Biochemist: The target is an acyl dehydratase from Burkholderiaceae: MGKIVSVGETFSATHSFTPESIRHFATLASDHNPLHHDADYAADSRFGGLIASGTQQMSYLASLLATHYAKTAQPLGLEFDMKLKKAVHAGDDIRVAWTVTSATWKDKLGGDIVTLDGLATNQRGEPVIAATAKILVCPRAA

The starting binder is a nanobody: DVQLVESGGGLVQPGGSLRLSCAASESIISVYIIAWYRQGPGEQRELVAVIYGDGDTLYADSVKGRFTISRDNAKNMVYLLMSNLRPEDTAVYYCNRPAFDPWGQGTQVTVSS

Co-folded model of the target and the binder:
Amino acid sequence: MGKIVSVGETFSATHSFTPESIRHFATLASDHNPLHHDADYAADSRFGGLIASGTQQMSYLASLLATHYAKTAQPLGLEFDMKLKKAVHAGDDIRVAWTVTSATWKDKLGGDIVTLDGLATNQRGEPVIAATAKILVCPRAA
Amino acid sequence: DVQLVESGGGLVQPGGSLRLSCAASESIISVYIIAWYRQGPGEQRELVAVIYGDGDTLYADSVKGRFTISRDNAKNMVYLLMSNLRPEDTAVYYCNRPAFDPWGQGTQVTVSS
């Protein structure tokens, strides 16, 4: 089996950030910052309202890689470099996207080492995350 | 990594048009997410337009309907066509991959009557 990932491949998903999803994620992630839980506290802050944990939008961007490649292969995350650019507010819709920048078959690993450029943007076209990733994508066992 | 060089800036009257170019050192520009940014006098750098590896595009609200980002794989170029220019569009324009810190010198666009 040789190279299975195509360079230039692009994929995306959109996530709505509701007050409920923000509180739920923060609770599961053990993030007790009241900016993610208490609407009155958040309204009095410099953000003016409830904001998501930074790890929530990071997780949606990262999970897109797993969801995309798990359809036909066995993906494994190796490295992520994520720069958070803007807070995500309750009510925002965030598009997460990746483009494959390289893919190299590695016989010893039995898969492709894949690098990608990533971007998350809000409904106003503003960047919220700029990212790169390195992952391993292996064929499924027959 | 790929080096990106901006060109095509200049002085233009309000309502005019200008096309900026982003040249890559290698033929792989077609696979990167490439974005144009701008920085006006005393302002922070802001994203203007994005082109993804599949050719899909995204624009800041301030330029929707006036600016068009495109890619010519044969020439290894990304372009920003700016139409109906306004004085507020005056800035140094940069192209880059969104996650990368090194910036080129940019290209100055001045919209003035």

Structural biologist: None of these binders has been made or tested, so the structures and binding effects are all predictions.

Biochemist: Numbering each chain sequentially, take V31H+A99E. The binder's V31, in CDR1, rests on target V7 and G8. Its A99, in CDR3, touches target A130 and A131 and hydrogen-bonds through its backbone to K83. Gain, loss or neutral?

Structural biologist: A large predicted loss, with no reliable docking arrangement. Either larger, more polar side chain might fit poorly, but their effects can't be separated.

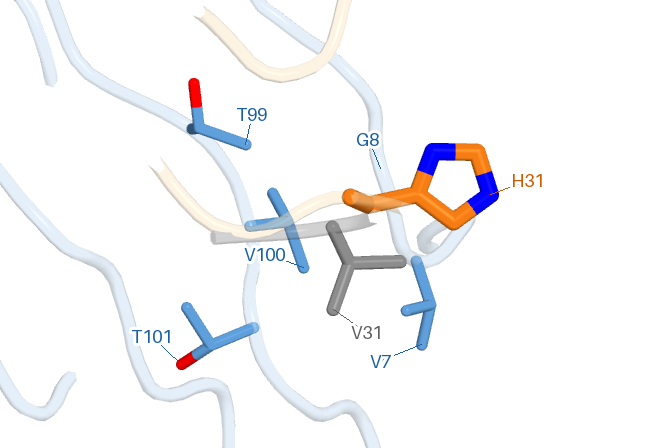
V31H laid onto the earlier pose near target V7, G8 and T101, with the old side chain gray, the new one orange and target residues blue. Only one of the repeated predictions is pictured each time, with dashes for its possible hydrogen bonds; the text counts only contacts that most of the models share.

Biochemist: I33, in CDR1, lies against target T99, D117, G118 and L119. Would I33S bind any differently?

Structural biologist: Yes, far more weakly in the prediction, and no convincing complex emerges. Serine probably lacks the nonpolar bulk to cover this patch of the target's strands.

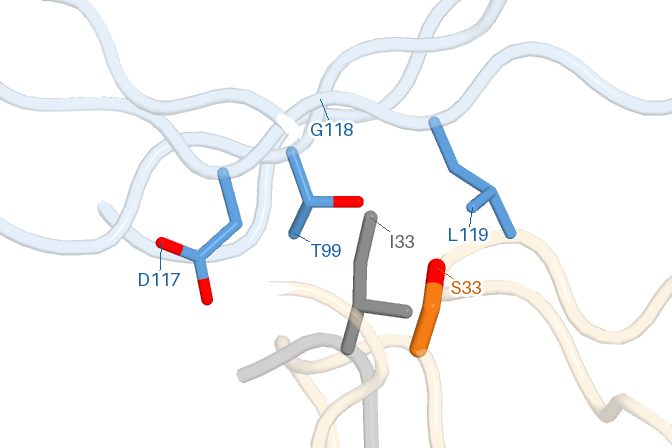
I33S beside target T99, D117, G118 and L119.

Biochemist: How would I33P+D54F fare? Besides I33, it replaces CDR2's D54, which touches target T10 and forms a backbone hydrogen bond with it.

Structural biologist: Likely far worse, again without a dependable pose. Losing isoleucine could be enough, and proline may distort the backbone, so this says little about D54F.

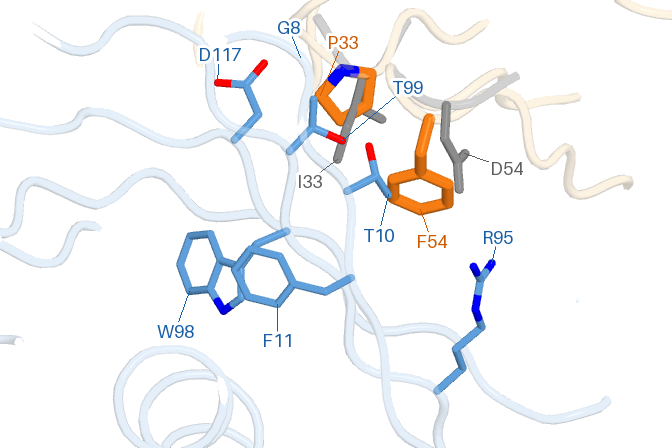
I33P+D54F laid onto the earlier pose near target T10, T99 and D117.

Biochemist: G53, in CDR2, hydrogen-bonds through its backbone to target T99. How does G53E alter the interaction?

Structural biologist: Its predicted strength is about the same, but the binder sits differently. The glutamate touches target T10 and forms a salt bridge with R95, perhaps compensating for the shift. It isn't kept.

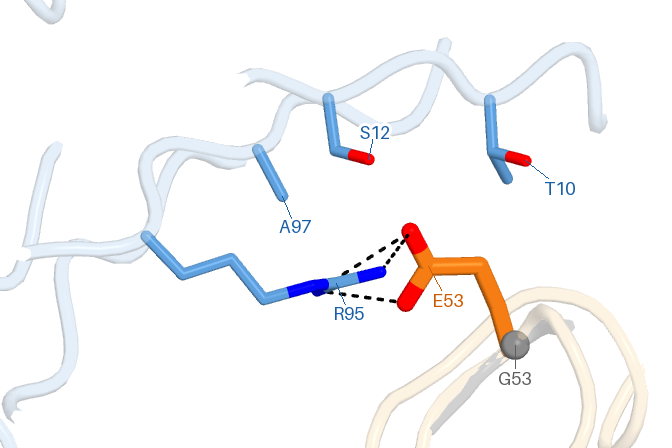
G53E near target T10 and R95, with the old binder laid onto the new pose.

Biochemist: G53L+D54S changes both of those residues, whose backbones bond to target T99 and T10. How would you label it?

Structural biologist: A large predicted loss, with no trustworthy placement. Leucine may crowd a closely fitting turn, though the serine could also be responsible.

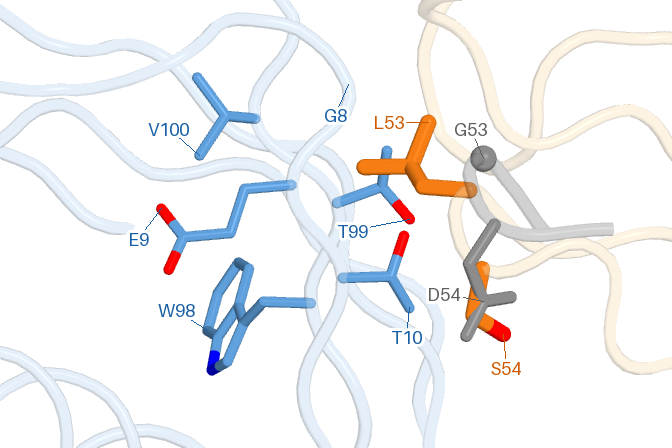
G53L+D54S laid onto the earlier pose near target T10 and T99.

Biochemist: Would V31A, trimming the side chain against target V7 and G8, make a difference?

Structural biologist: Yes, binding is predicted to be stronger, making this the best design so far. Alanine only grazes target V7, G8 and T99 through T101. Meanwhile, the binder's I33 gains a backbone hydrogen bond to target D117 and loses contact with L119. Removing valine's branch may let CDR1 settle differently.

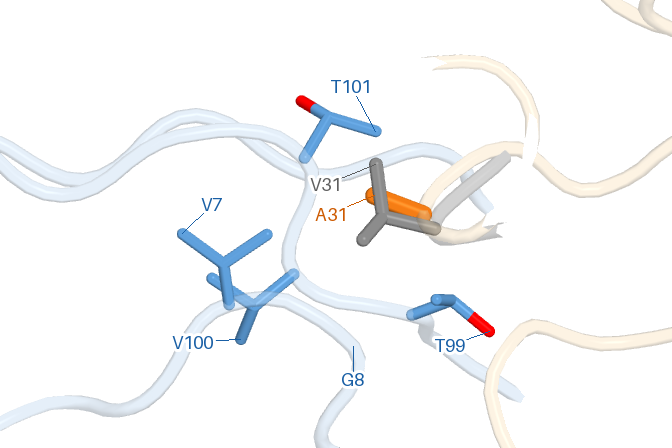
V31A beside target V7, G8, T99, V100 and T101.

Biochemist: Y52, in CDR2, touches target T10, R95 and A97 and hydrogen-bonds to R95. F100, in CDR3, rests on target T132. How would Y52E+F100Y compare?

Structural biologist: Likely far worse than the best design so far, with no credible docking. Glutamate can't reproduce tyrosine's broad surface, a plausible cause that this pair alone can't establish.

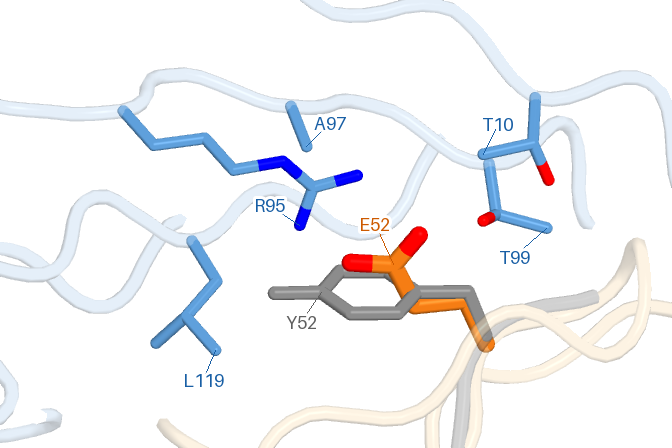
Y52E laid onto the earlier pose near target T10, R95 and A97.

Biochemist: L58, in CDR2, contacts target T121 and G125, while A99 meets target K83, A130 and A131. What does L58E+A99L do?

Structural biologist: It diminishes the predicted interaction. E58 forms a salt bridge with target R95 and hydrogen-bonds to T121. L99 spreads across target D81, K83, A130, A131 and T132, but the backbone bond to K83 disappears. That loss may outweigh the additions.

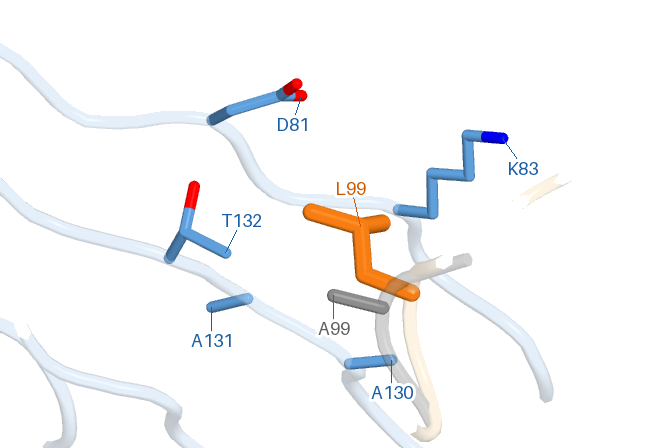
A99L among target D81, K83, A130, A131 and T132.

Biochemist: Now F100Y alone, at the contact with target T132. Gain, loss or neutral?

Structural biologist: Predicted neutral, and not retained. The tyrosine makes no lasting contact, while the binder's I33 regains target L119. This points to Y52E as the main liability in the earlier pair.

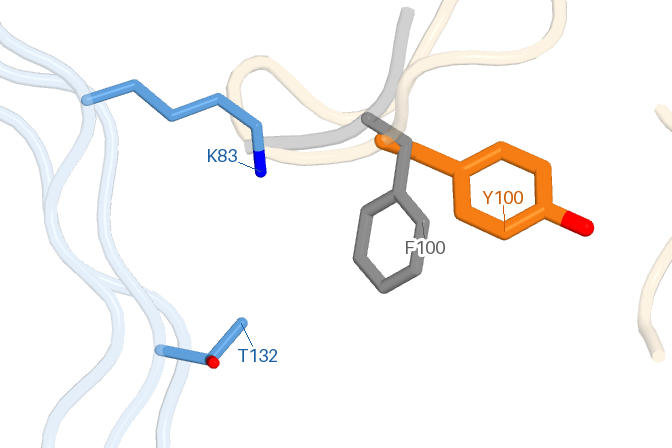
F100Y near target K83 and T132.

Biochemist: In CDR1, I29 has no persistent target contact and Y32 leans on target T101. Would I29F+Y32R bind differently?

Structural biologist: Yes, it is expected to bind far more weakly. F29 makes no stable contact, R32 still touches target T101, and the binder's F100 loses target T132. Those changes hardly explain so large a drop; the loop's own shape may suffer.

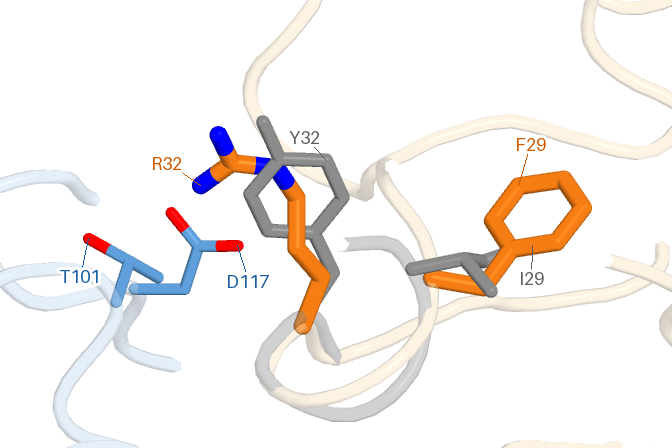
I29F+Y32R, with target T101 and D117.

Biochemist: CDR1's I28 has no regular target contact, and CDR2's Y59 just brushes target G125. How would I28S+Y59S fare?

Structural biologist: Likely better, and it becomes the best design so far. The serines engage the target no more than their predecessors, although the binder's I33 recovers target L119. Any benefit seems indirect and can't be assigned to either mutation.

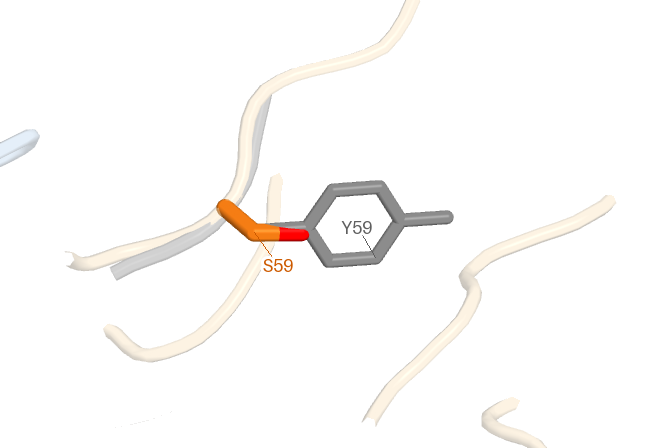
Y59S, with no target residue close enough to be drawn.

Biochemist: A31 skims the target around V7 and T101, and L58 touches target T121 and G125. How does A31R+L58E change things?

Structural biologist: The predicted interaction is enhanced, and both mutations carry forward. R31 lies against target V7 and T101 and hydrogen-bonds to T101's backbone. E58 again pairs with target R95 and hydrogen-bonds to T121, and the binder's G53 adds a backbone bond to target T10. Both new side chains seem to find suitable polar partners, which casts suspicion on A99L in the earlier pairing.

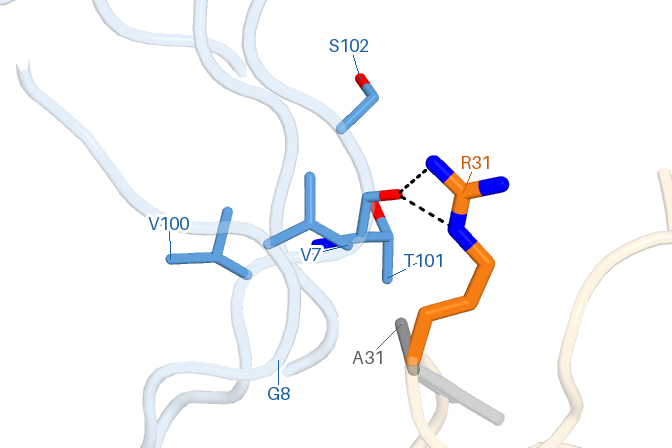
A31R near target V7, G8 and T101.

Biochemist: R31T replaces that arginine against target V7 and T101. Which label applies?

Structural biologist: A predicted loss. Threonine touches target V7 and G8, but the hydrogen bond to T101 goes, as does the bond from the binder's G53 to target T10. This single change supports a contribution from arginine, probably through its reach.

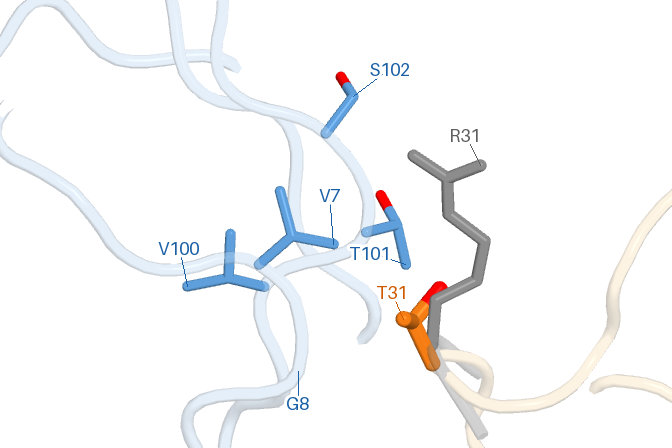
R31T near target V7, G8 and T101.

Biochemist: Would R31S+D54L differ from the best design so far? It changes the residues bonded to target T101 and T10.

Structural biologist: Yes, modelled binding is weaker. S31 makes only glancing contacts, and L54 moves against target G8 and E9 without the T10 bond. Either lost hydrogen bond could matter.

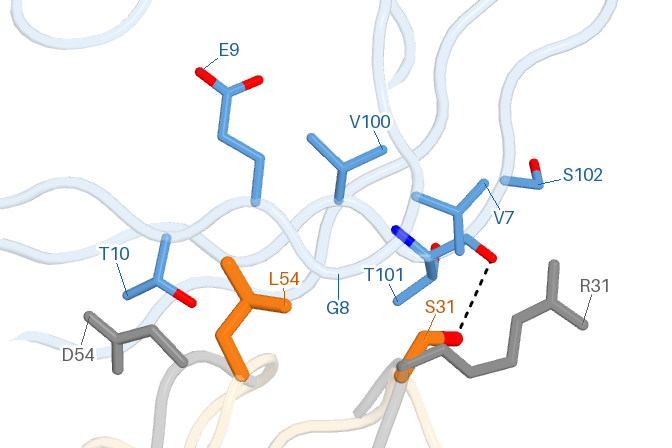
R31S+D54L near target G8, E9, T10 and T101.

Biochemist: D54 bonds to target T10, and CDR2's D56 forms a salt bridge with target R95. What if the binder carries D54F+D56R?

Structural biologist: It likely does far worse. F54 rests on target G8 and E9, while R56 hydrogen-bonds to target S12 but brings positive charge close to R95. The binder also loses E58's bond to target T121 and framework D61's contacts with target R124. Charge repulsion is a plausible cause, though D54F may contribute.

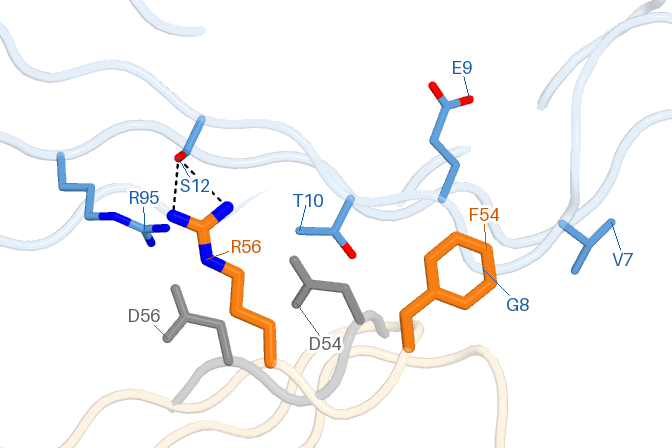
D54F+D56R near target G8, E9, S12 and R95.

Biochemist: G53 now makes backbone bonds to target T10 and T99, and CDR3's D101 only lightly touches target K83. What is the effect of G53N+D101L?

Structural biologist: The predicted interaction is greatly diminished, leaving no reliable pose. Asparagine may disturb the glycine turn, or removing the acid near target K83 may hurt. The pair can't distinguish these.

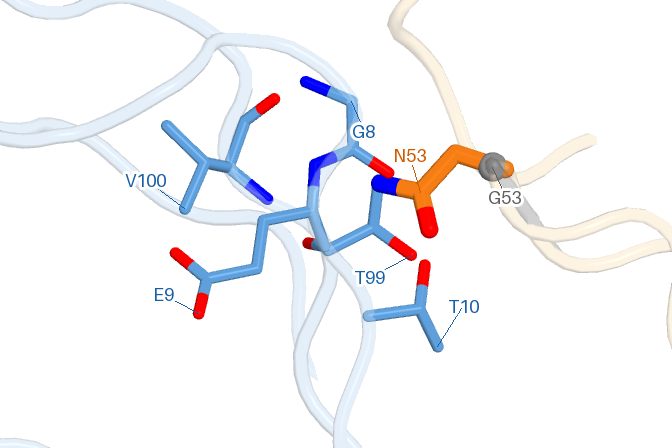
G53N laid onto the earlier pose near target T10 and T99.

Biochemist: S30, in CDR1, grazes target G8, and R31 holds target V7 and T101. Is S30R+R31E a gain, a loss or neutral?

Structural biologist: A large predicted loss. R30 finds no steady partner. E31 still touches target V7 and T101 but lacks the hydrogen bond, presumably because a carboxylate can't donate to a backbone carbonyl. Moving the arginine one place evidently doesn't compensate.

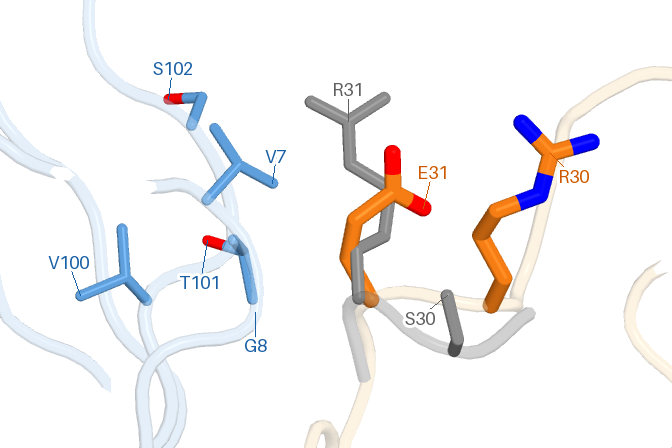
S30R+R31E near target V7, G8 and T101.

Biochemist: R31 touches target V7 and bonds to T101, which Y32 also contacts. Would R31V+Y32N bind any differently?

Structural biologist: Yes, more weakly by prediction. V31 touches target V7, G8 and T101, and N32 hydrogen-bonds to target D117. But the arginine's bond is gone, along with that between the binder's G53 and target T10. This resembles R31T, though Y32N may share the cost.

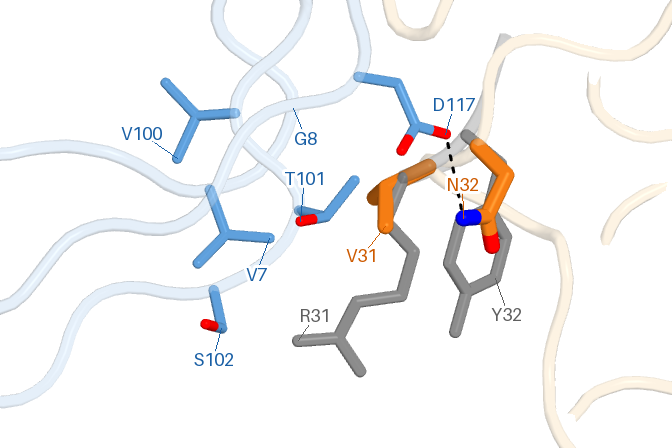
R31V+Y32N near target V7, T101 and D117.

Biochemist: Which design comes out best overall?

Structural biologist: The one carrying I28S+V31R+L58E+Y59S relative to the start. It is predicted to bind far better, with a confidently modelled interface: DVQLVESGGGLVQPGGSLRLSCAASESSISRYIIAWYRQGPGEQRELVAVIYGDGDTESADSVKGRFTISRDNAKNMVYLLMSNLRPEDTAVYYCNRPAFDPWGQGTQVTVSS

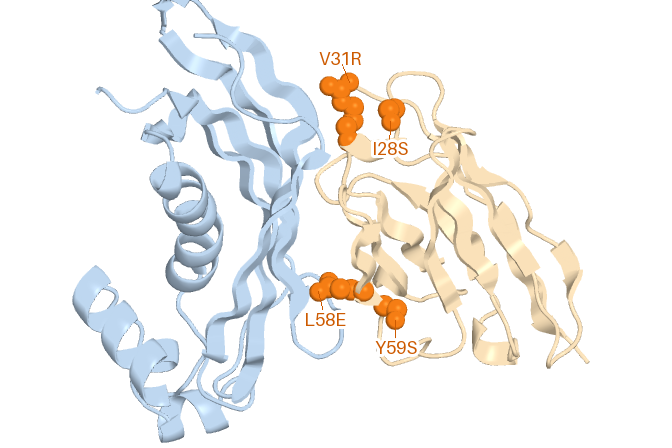
The final complex, with the target pale blue, the binder pale orange and side chains differing from the start as orange spheres.

Biochemist: So what does this target want from a binder?

Structural biologist: The predictions favor nonpolar coverage of its strands, surrounded by matched polar contacts. The binder's I33 covers the patch around target T99 and L119, aided at L119 by V50, Y52 and P98. Tyrosine at 52 and the acids D56 and E58 suit target R95, while the binder's R97 pairs with target D117. Arginine at 31 reaches the backbone of target T101, next to the contact made by Y32. The binder's G53 and D54 keep backbone bonds to target T10 and T99, and a small A99 preserves one to target K83. Position 100 tolerates either phenylalanine or tyrosine, and the serines at 28 and 59 are favored as a pair.

The predictions argue against shrinking I33 or replacing R31 with a short or acidic residue. With less certainty, because the mutations came in pairs, they also discourage losing the ring at 52, placing positive charge near target R95, and adding bulk at 54 or 99, where new contacts come with the loss of backbone hydrogen bonds.